The starting design was a 63-residue minibinder with two main helices, and the model could not place it with confidence anywhere on its target, a methylated-DNA--[protein]-cysteine S-methyltransferase from Gammaproteobacteria. All structures and binding outcomes described here were computed, and none was measured in the lab.

Target sequence: MKIRLVDYQDGLDARYGNSPSPFGSLWLVWTESGIEQLVFQDRGETDPFRVFPRLDKSRCFNRDDAGVAAFVQTLFRRPARENPQEDSLTLSAKGTVFQRQVWQVLLSIPFASVITYQQVASAIDQPKAVRAVASAIGANPVAWLVPCHRVIRSNGELGGYRWGLPRKQQMLDWEQSVSA

Starting design: MDDEEERFIKMLRRRLRRYQRKLRRLEKNGGDKKSKEYRERYQYLKENIELLKWLLKNLEKQQ

Modelled complex:
Amino acid sequence: MKIRLVDYQDGLDARYGNSPSPFGSLWLVWTESGIEQLVFQDRGETDPFRVFPRLDKSRCFNRDDAGVAAFVQTLFRRPARENPQEDSLTLSAKGTVFQRQVWQVLLSIPFASVITYQQVASAIDQPKAVRAVASAIGANPVAWLVPCHRVIRSNGELGGYRWGLPRKQQMLDWEQSVSA
Amino acid sequence: MDDEEERFIKMLRRRLRRYQRKLRRLEKNGGDKKSKEYRERYQYLKENIELLKWLLKNLEKQQ
């Protein structure tokens, strides 16, 4: 699966919804330009303006749970070992220039691999900005696909994860098990 | 390829070349190779070079 971060387009009508996933109830917002947000929320909330941070209330949002279920079938597939050319997926995630630079580093982390917050800061040529990098990682709007779960502390501790450290650990364990 | 991704790859390649040059200069002209200052600078440059190569290899594999 090739994941591409494209420019965010304002004002597009969007679809949203939820589906079960290997890591809990998955909620998605997408447009014709791509996926804008992917979050995990198991608390039973159904109002998209309470599930997703910072949705623009002036936009039209149409519920489509079947569309989310279709995405889930592709999001958690085992990486093809013999067919590296697979479906591509476009992310139209809103963010600052700095946030998007950080997210580009995350997208370059290989499957079943981890790097440290310091290494992310170094990769964007701002080795002194570790706290700002951690904040940008925590602001990631697209769980799993922008793999912020692959960033850990230099001492091997998980650090943080917006959707809970147990889920971060589950994702890391899953990636290791399917890569074997 | 997205223009933003292409700019990011070019930035990583530029940074890699810069660190490689700095490492070569350190190896040639860095003074006492057993000093703490030399060892720390060498390790920093080497780790960043390996990180950038690894990230670029993965990005190029996705192409």

Each candidate was made by changing the running best, which at first was the starting design.

## Candidate 1: W54M

Following W54M, in the binder's second helix, predicted binding to the target was greatly enhanced. The design now took up a defined position, with M54 resting against P110 in a target loop. Methionine is slimmer and more flexible than tryptophan, so it may fit against the proline ring where the rigid indole could not, although the uncertain starting pose prevented a direct comparison. W54M was carried forward in the new running best.

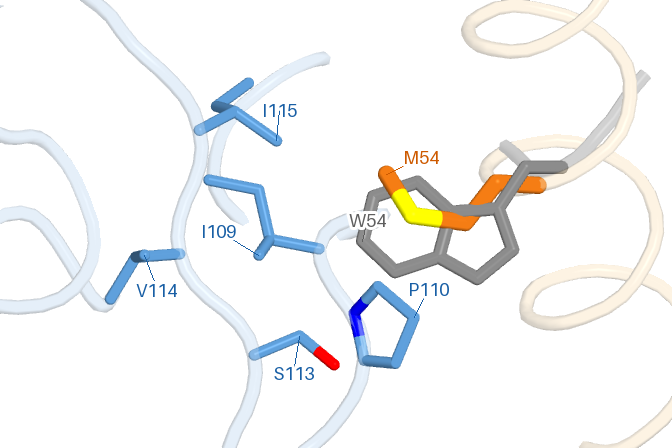
W54M beside target I109, P110 and I115, with the old side chain in gray, the new one in orange and target residues in blue. In every panel, a dashed line is a polar contact in that particular model; some don't hold up in repeat predictions, and the text doesn't count them.

## Candidate 2: L55N and Q62H

Once L55N and Q62H were made in the second helix, the modelled interaction was severely undermined. L55 had lain against target S108 and I109, whereas Q62 only grazed target K2 and L107. The variant had no reliable placement. Putting a polar amide in place of a packed leucine seemed the likelier cause, but the changes were not separated, and neither was kept.

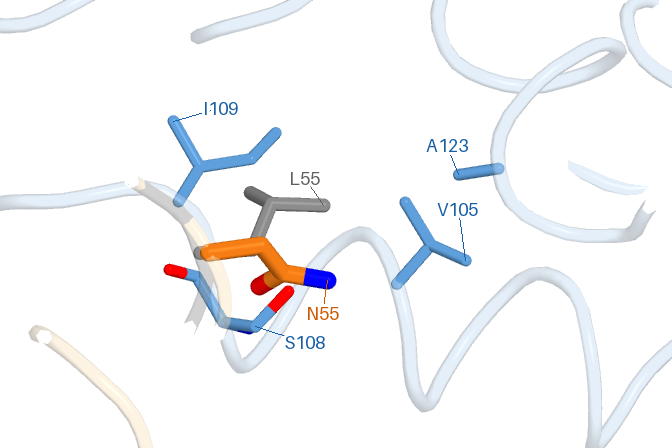
L55N, overlaid on the earlier design's pose, near target V105, S108 and I109.

## Candidate 3: R18K

Following R18K, in the first helix, the binder was predicted to bind about as strongly as before. R18 had formed a salt bridge with target D125, while K18 kept the positive charge but made no persistent contact. That salt bridge therefore appeared dispensable in this setting. With nothing gained, R18 stayed.

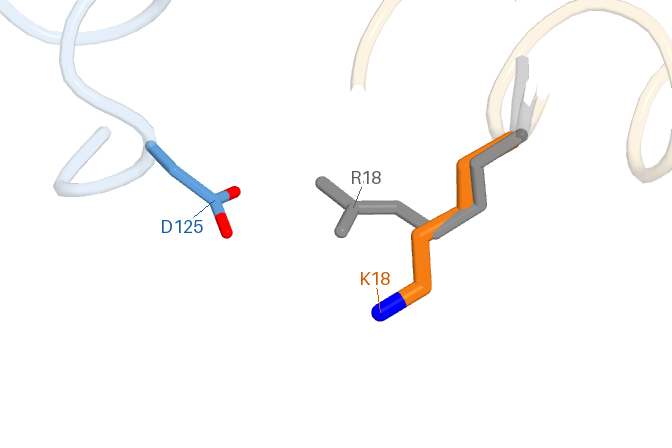
R18K shown with target D125.

## Candidate 4: F8K and R18K

With F8K and R18K in the first helix, the binder was expected to grip the target far more loosely than the running best. F8 had sat against Q104 and V105 on a target helix, and R18 had paired with target D125; now the model could not settle on a binding position. Since R18K alone had been tolerated, F8K was the probable cause, replacing a nonpolar ring with a charge that is costly to bury. The pair was discarded.

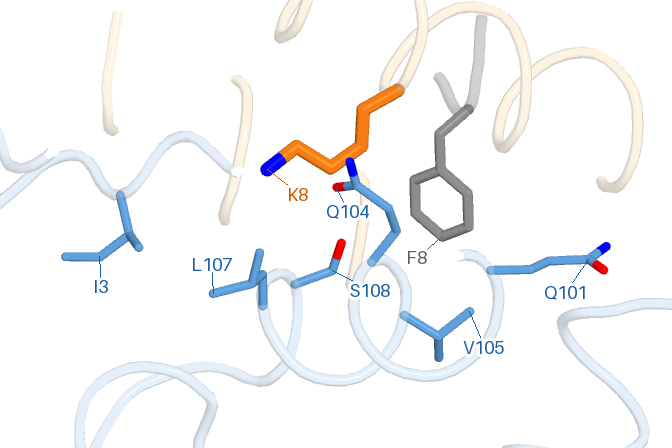
F8K near target Q101, Q104, V105 and S108.

## Candidate 5: I9Y

The predicted complex bearing I9Y was likely no different in strength from that of the running best. Although it neighbours F8 in the first helix, position 9 made no lasting contact with the target as either isoleucine or tyrosine. Adjacent helix residues point in different directions, which probably kept the larger ring out of the interface. I9 was retained.

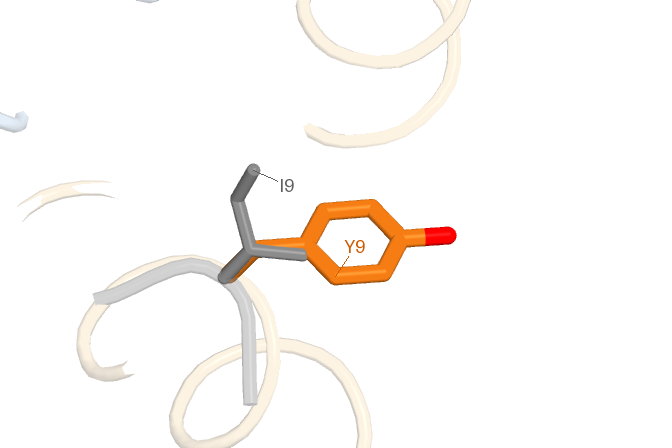
I9Y, with no target residue close enough to be drawn.

## Candidate 6: D3E and L55I

Following D3E and L55I, computed binding was sharply reduced. D3, in the binder's N-terminal loop, had no regular partner on the target, while L55 had contacted target S108 and I109. The variant lost its defined pose. Isoleucine is as hydrophobic as leucine but branches closer to the backbone, so if L55I was responsible, this site is sensitive to shape as well as polarity. Neither change was adopted.

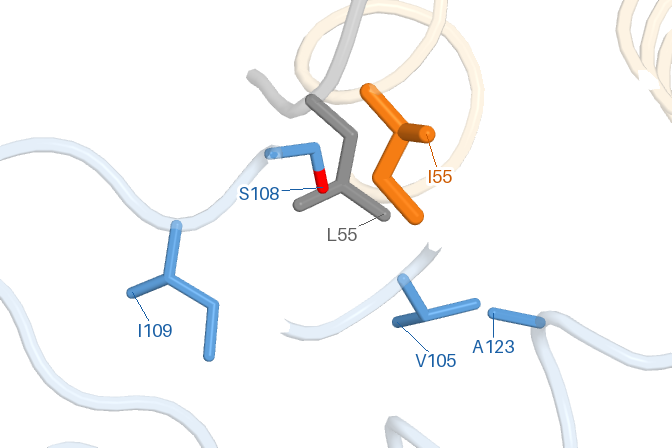
L55I near target V105, S108, I109 and A123.

## Candidate 7: D3E and N58H

Once D3E and N58H were made, the predicted interaction was much weakened. Position 3 stayed clear of the target with either acid. In the second helix, N58 had hydrogen-bonded to the backbone of target S108 and leaned on target P110; H58 touched both residues but lacked the bond. Losing that bond was a plausible explanation, though D3E could not be excluded. The running best stood.

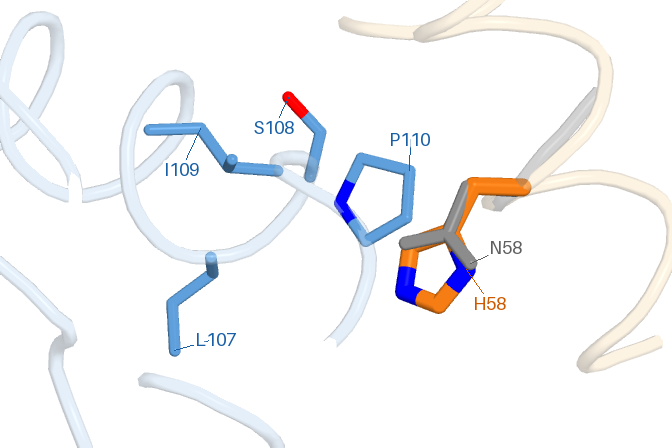
N58H beside target S108, I109 and P110.

## Candidate 8: F8S

Following F8S, the binder was predicted to bind far more weakly. Where the phenyl ring had covered target Q104 and V105, serine only brushed Q104. This lone change suggested that position 8 needs enough bulk to reach across the face of the target helix. F8 was kept.

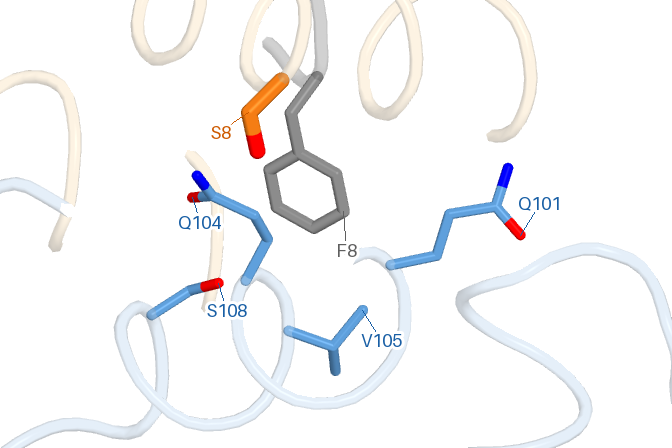
F8S facing target Q101, Q104, V105 and S108.

## Candidate 9: F8W and R15H

With F8W and R15H in the first helix, the modelled grip was much looser than that of the running best. W8 kept the contacts with target Q104 and V105, reached I124, and hydrogen-bonded to S108 and the Q104 backbone. R15 had bonded to the backbones of target A123 and I124 while lying along I124 and D125; H15 kept all of this except the bond to I124. Binder L55 also lost touch with target I109. The added contacts evidently did not ensure a better fit, and the pair was dropped.

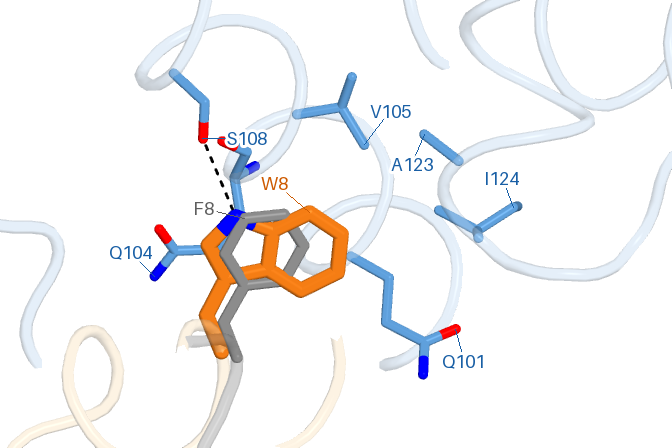
F8W among target Q104, V105, S108 and I124.

## Candidate 10: E4R and R18M

The computed complex bearing E4R and R18M, both in the first helix, was likely far looser than with the running best. E4 had formed a salt bridge with target R100 while sitting near the like-charged target D7. R4 reversed this, pairing with D7 and facing the positive R100. M18 gave up the salt bridge to target D125.

Binder R15 also shifted, losing its contacts with target A123 and I124 and bonding to the S122 backbone instead. As K18 had lost the D125 bridge harmlessly, the charge reversal was the stronger suspect, though it was never tried alone. Neither change was kept.

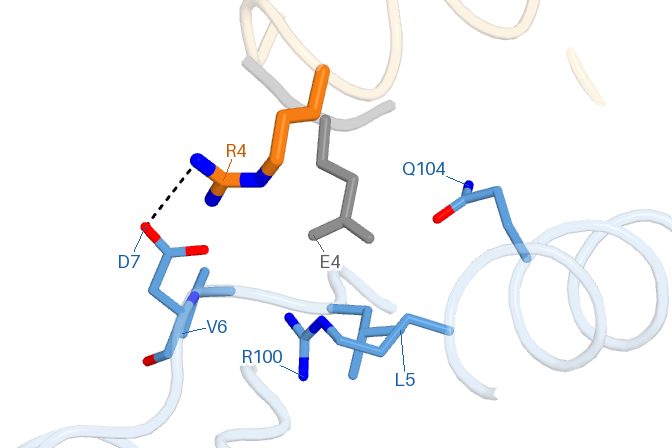
E4R near target D7, R100 and Q104.

## Candidate 11: F8W

Following F8W alone, predicted binding was essentially unaltered. Tryptophan covered target Q104 and V105 as phenylalanine had and added a hydrogen bond to S108, while binder R15 lost its bond to the target I124 backbone. Position 8 thus seemed to accept either aromatic ring, which pointed to R15H, alone or combined with W8, as the problem in candidate 9. F8 remained in the running best.

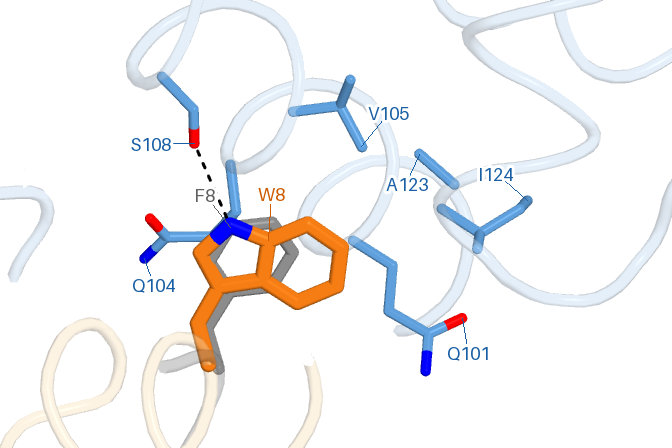
F8W near target Q104, V105 and S108.

## Candidate 12: L55E

Once L55E was made, the modelled interaction was badly undermined. The leucine's fit against target S108 and I109 gave way to a complex with no dependable pose. A carboxylate is probably hard to accommodate beside the nonpolar I109. This change isolated position 55 as sensitive, consistent with the earlier pairs containing asparagine or isoleucine there, and L55 stayed.

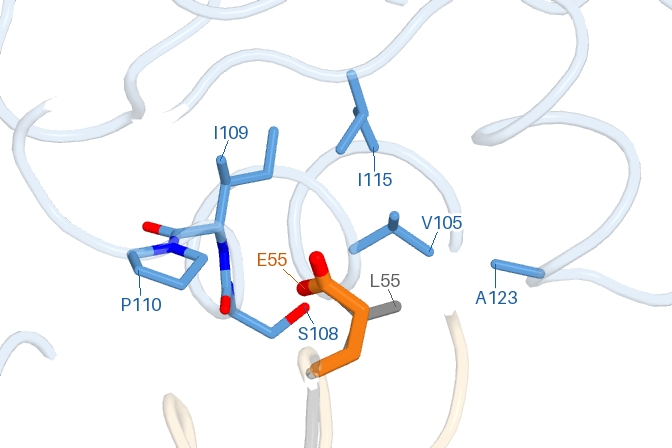
L55E, superimposed on the earlier design's pose, near target S108, I109, I115 and A123.

## Candidate 13: N58F

Following N58F, the binder was expected to bind much more weakly. F58 lay against target S108 and P110 but could not reproduce the asparagine's hydrogen bond to the S108 backbone, and binder L55 lost contact with target I109. As with histidine, a ring seemed a poor substitute for the small amide, whether through the missing bond or through crowding. N58 was retained.

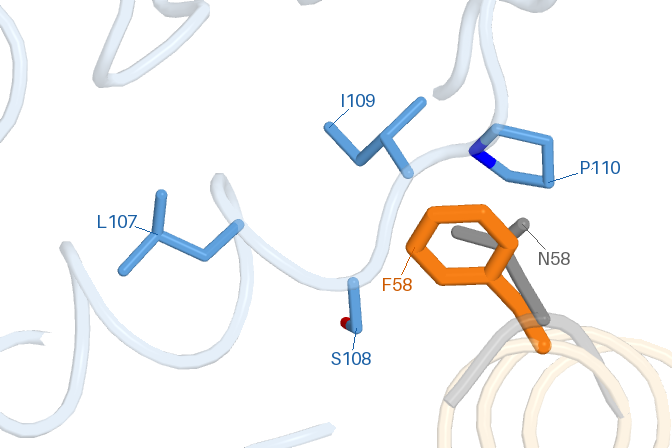
N58F beside target L107, S108, I109 and P110.

## Candidate 14: L51Q

With L51Q in the second helix, the predicted grip was far looser than that of the running best. L51 had nestled against target I115 and Q119, and with glutamine the binder's position became uncertain. Glutamine is not much different in size, so its polar tip, poorly suited to the I115 side chain, was a likely reason. The change was set aside.

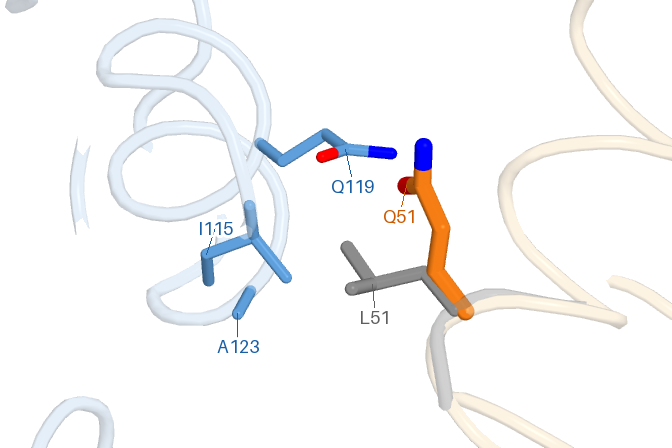
L51Q, placed on the earlier design's pose, near target I115, Q119 and A123.

## Candidate 15: F8R and Q62V

The modelled complex bearing F8R and Q62V was likely much looser than with the running best. F8 had covered target Q104 and V105, Q62 had only skimmed target K2 and L107, and the variant could not be placed reliably. The result echoed the candidate with F8K and suggested that a long, charged side chain cannot replace the ring, although Q62V may have contributed. Both were discarded.

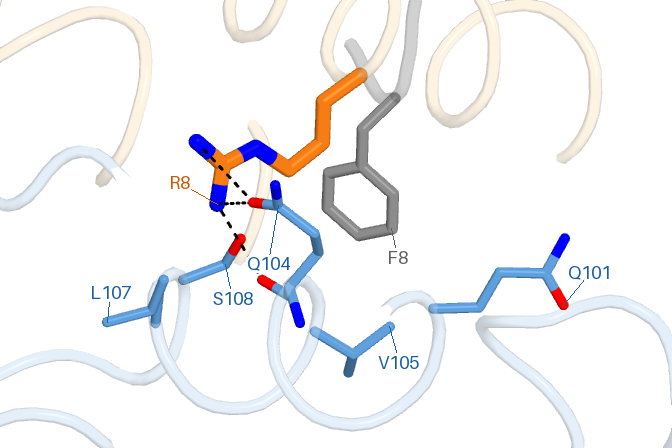
F8R near target Q104, V105, L107 and S108.

## Candidate 16: L51H

Following L51H, computed binding was greatly reduced. As with glutamine, the contacts with target I115 and Q119 gave way to an unresolved pose. Polar replacements of quite different shapes had now fared alike, supporting the inference that this patch prefers a hydrophobic side chain. L51 stayed.

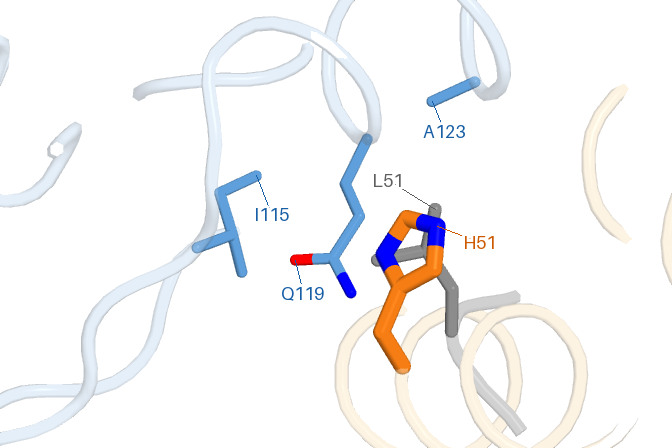
L51H near target I115, Q119 and A123.

## Candidate 17: R15I and N48T

Once R15I and N48T were made, the predicted interaction was strengthened. In the first helix, I15 still lay against target I124 and D125 but gave up the arginine's hydrogen bonds to the A123 and I124 backbones. In the second helix, T48 only grazed target S122, as N48 had.

New contacts appeared elsewhere: binder Y19 hydrogen-bonded to target D125, binder Y44 hydrogen-bonded to target S122, and binder L52 met target A123. A compact hydrophobic residue at 15 may have let the helices settle closer, but neither change was tried alone. The arginine's bonds were evidently dispensable, so their partial loss did not by itself explain candidate 9. Both changes were carried forward.

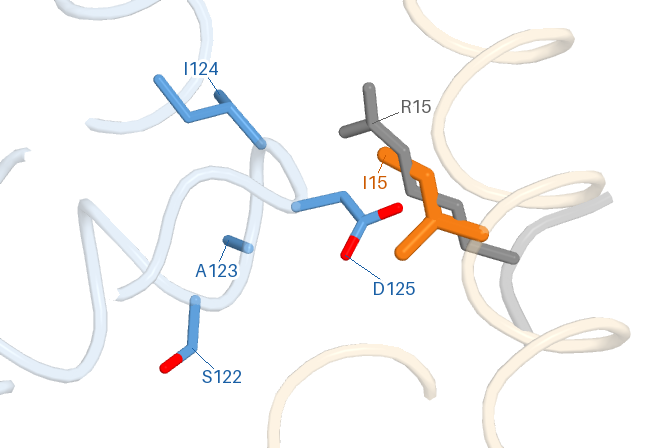
R15I beside target S122, A123, I124 and D125.

## The final design

The best design overall carried R15I, N48T and W54M. It had a confidently modelled interface and was predicted to bind far better than the starting design.

Final sequence: MDDEEERFIKMLRRILRRYQRKLRRLEKNGGDKKSKEYRERYQYLKETIELLKMLLKNLEKQQ

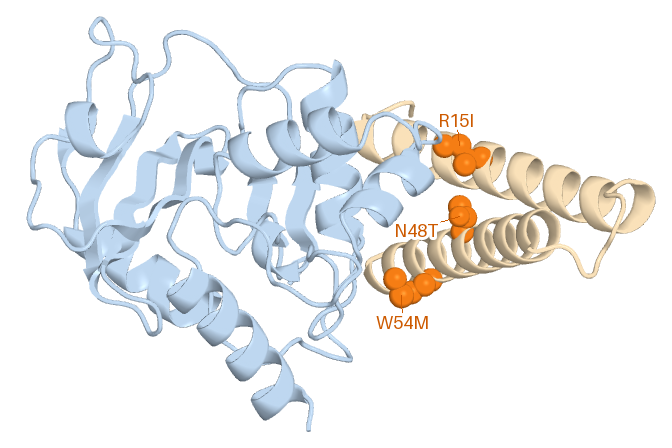
The whole final complex, with the target in pale blue, the binder in pale orange and the side chains that differ from the start as orange spheres.

## What this target wants

The predictions favor a largely hydrophobic core on the binder's second helix: L51 against target I115 and Q119, M54 rather than tryptophan against target P110, and L55 against target S108 and I109. Beside it, they favor the small amide of N58, which can hydrogen-bond to the target S108 backbone.

On the first helix, they favor an aromatic ring at position 8, either phenylalanine or tryptophan, over target Q104 and V105. I15 against target I124 and D125 was favored together with T48, with binder Y19 and Y44 supplying hydrogen bonds nearby. An acid at position 4, facing target R100, looks worth keeping, though that evidence came from a paired change. Positions 9 and 18 tolerated tyrosine and lysine, respectively, without predicted gain.

The predictions argue against polar residues at 51, polar or charged residues at 55, small or positively charged residues at 8, and rings at 58. Even isoleucine at 55 and histidine at 15 call for caution, although each was seen only alongside another change.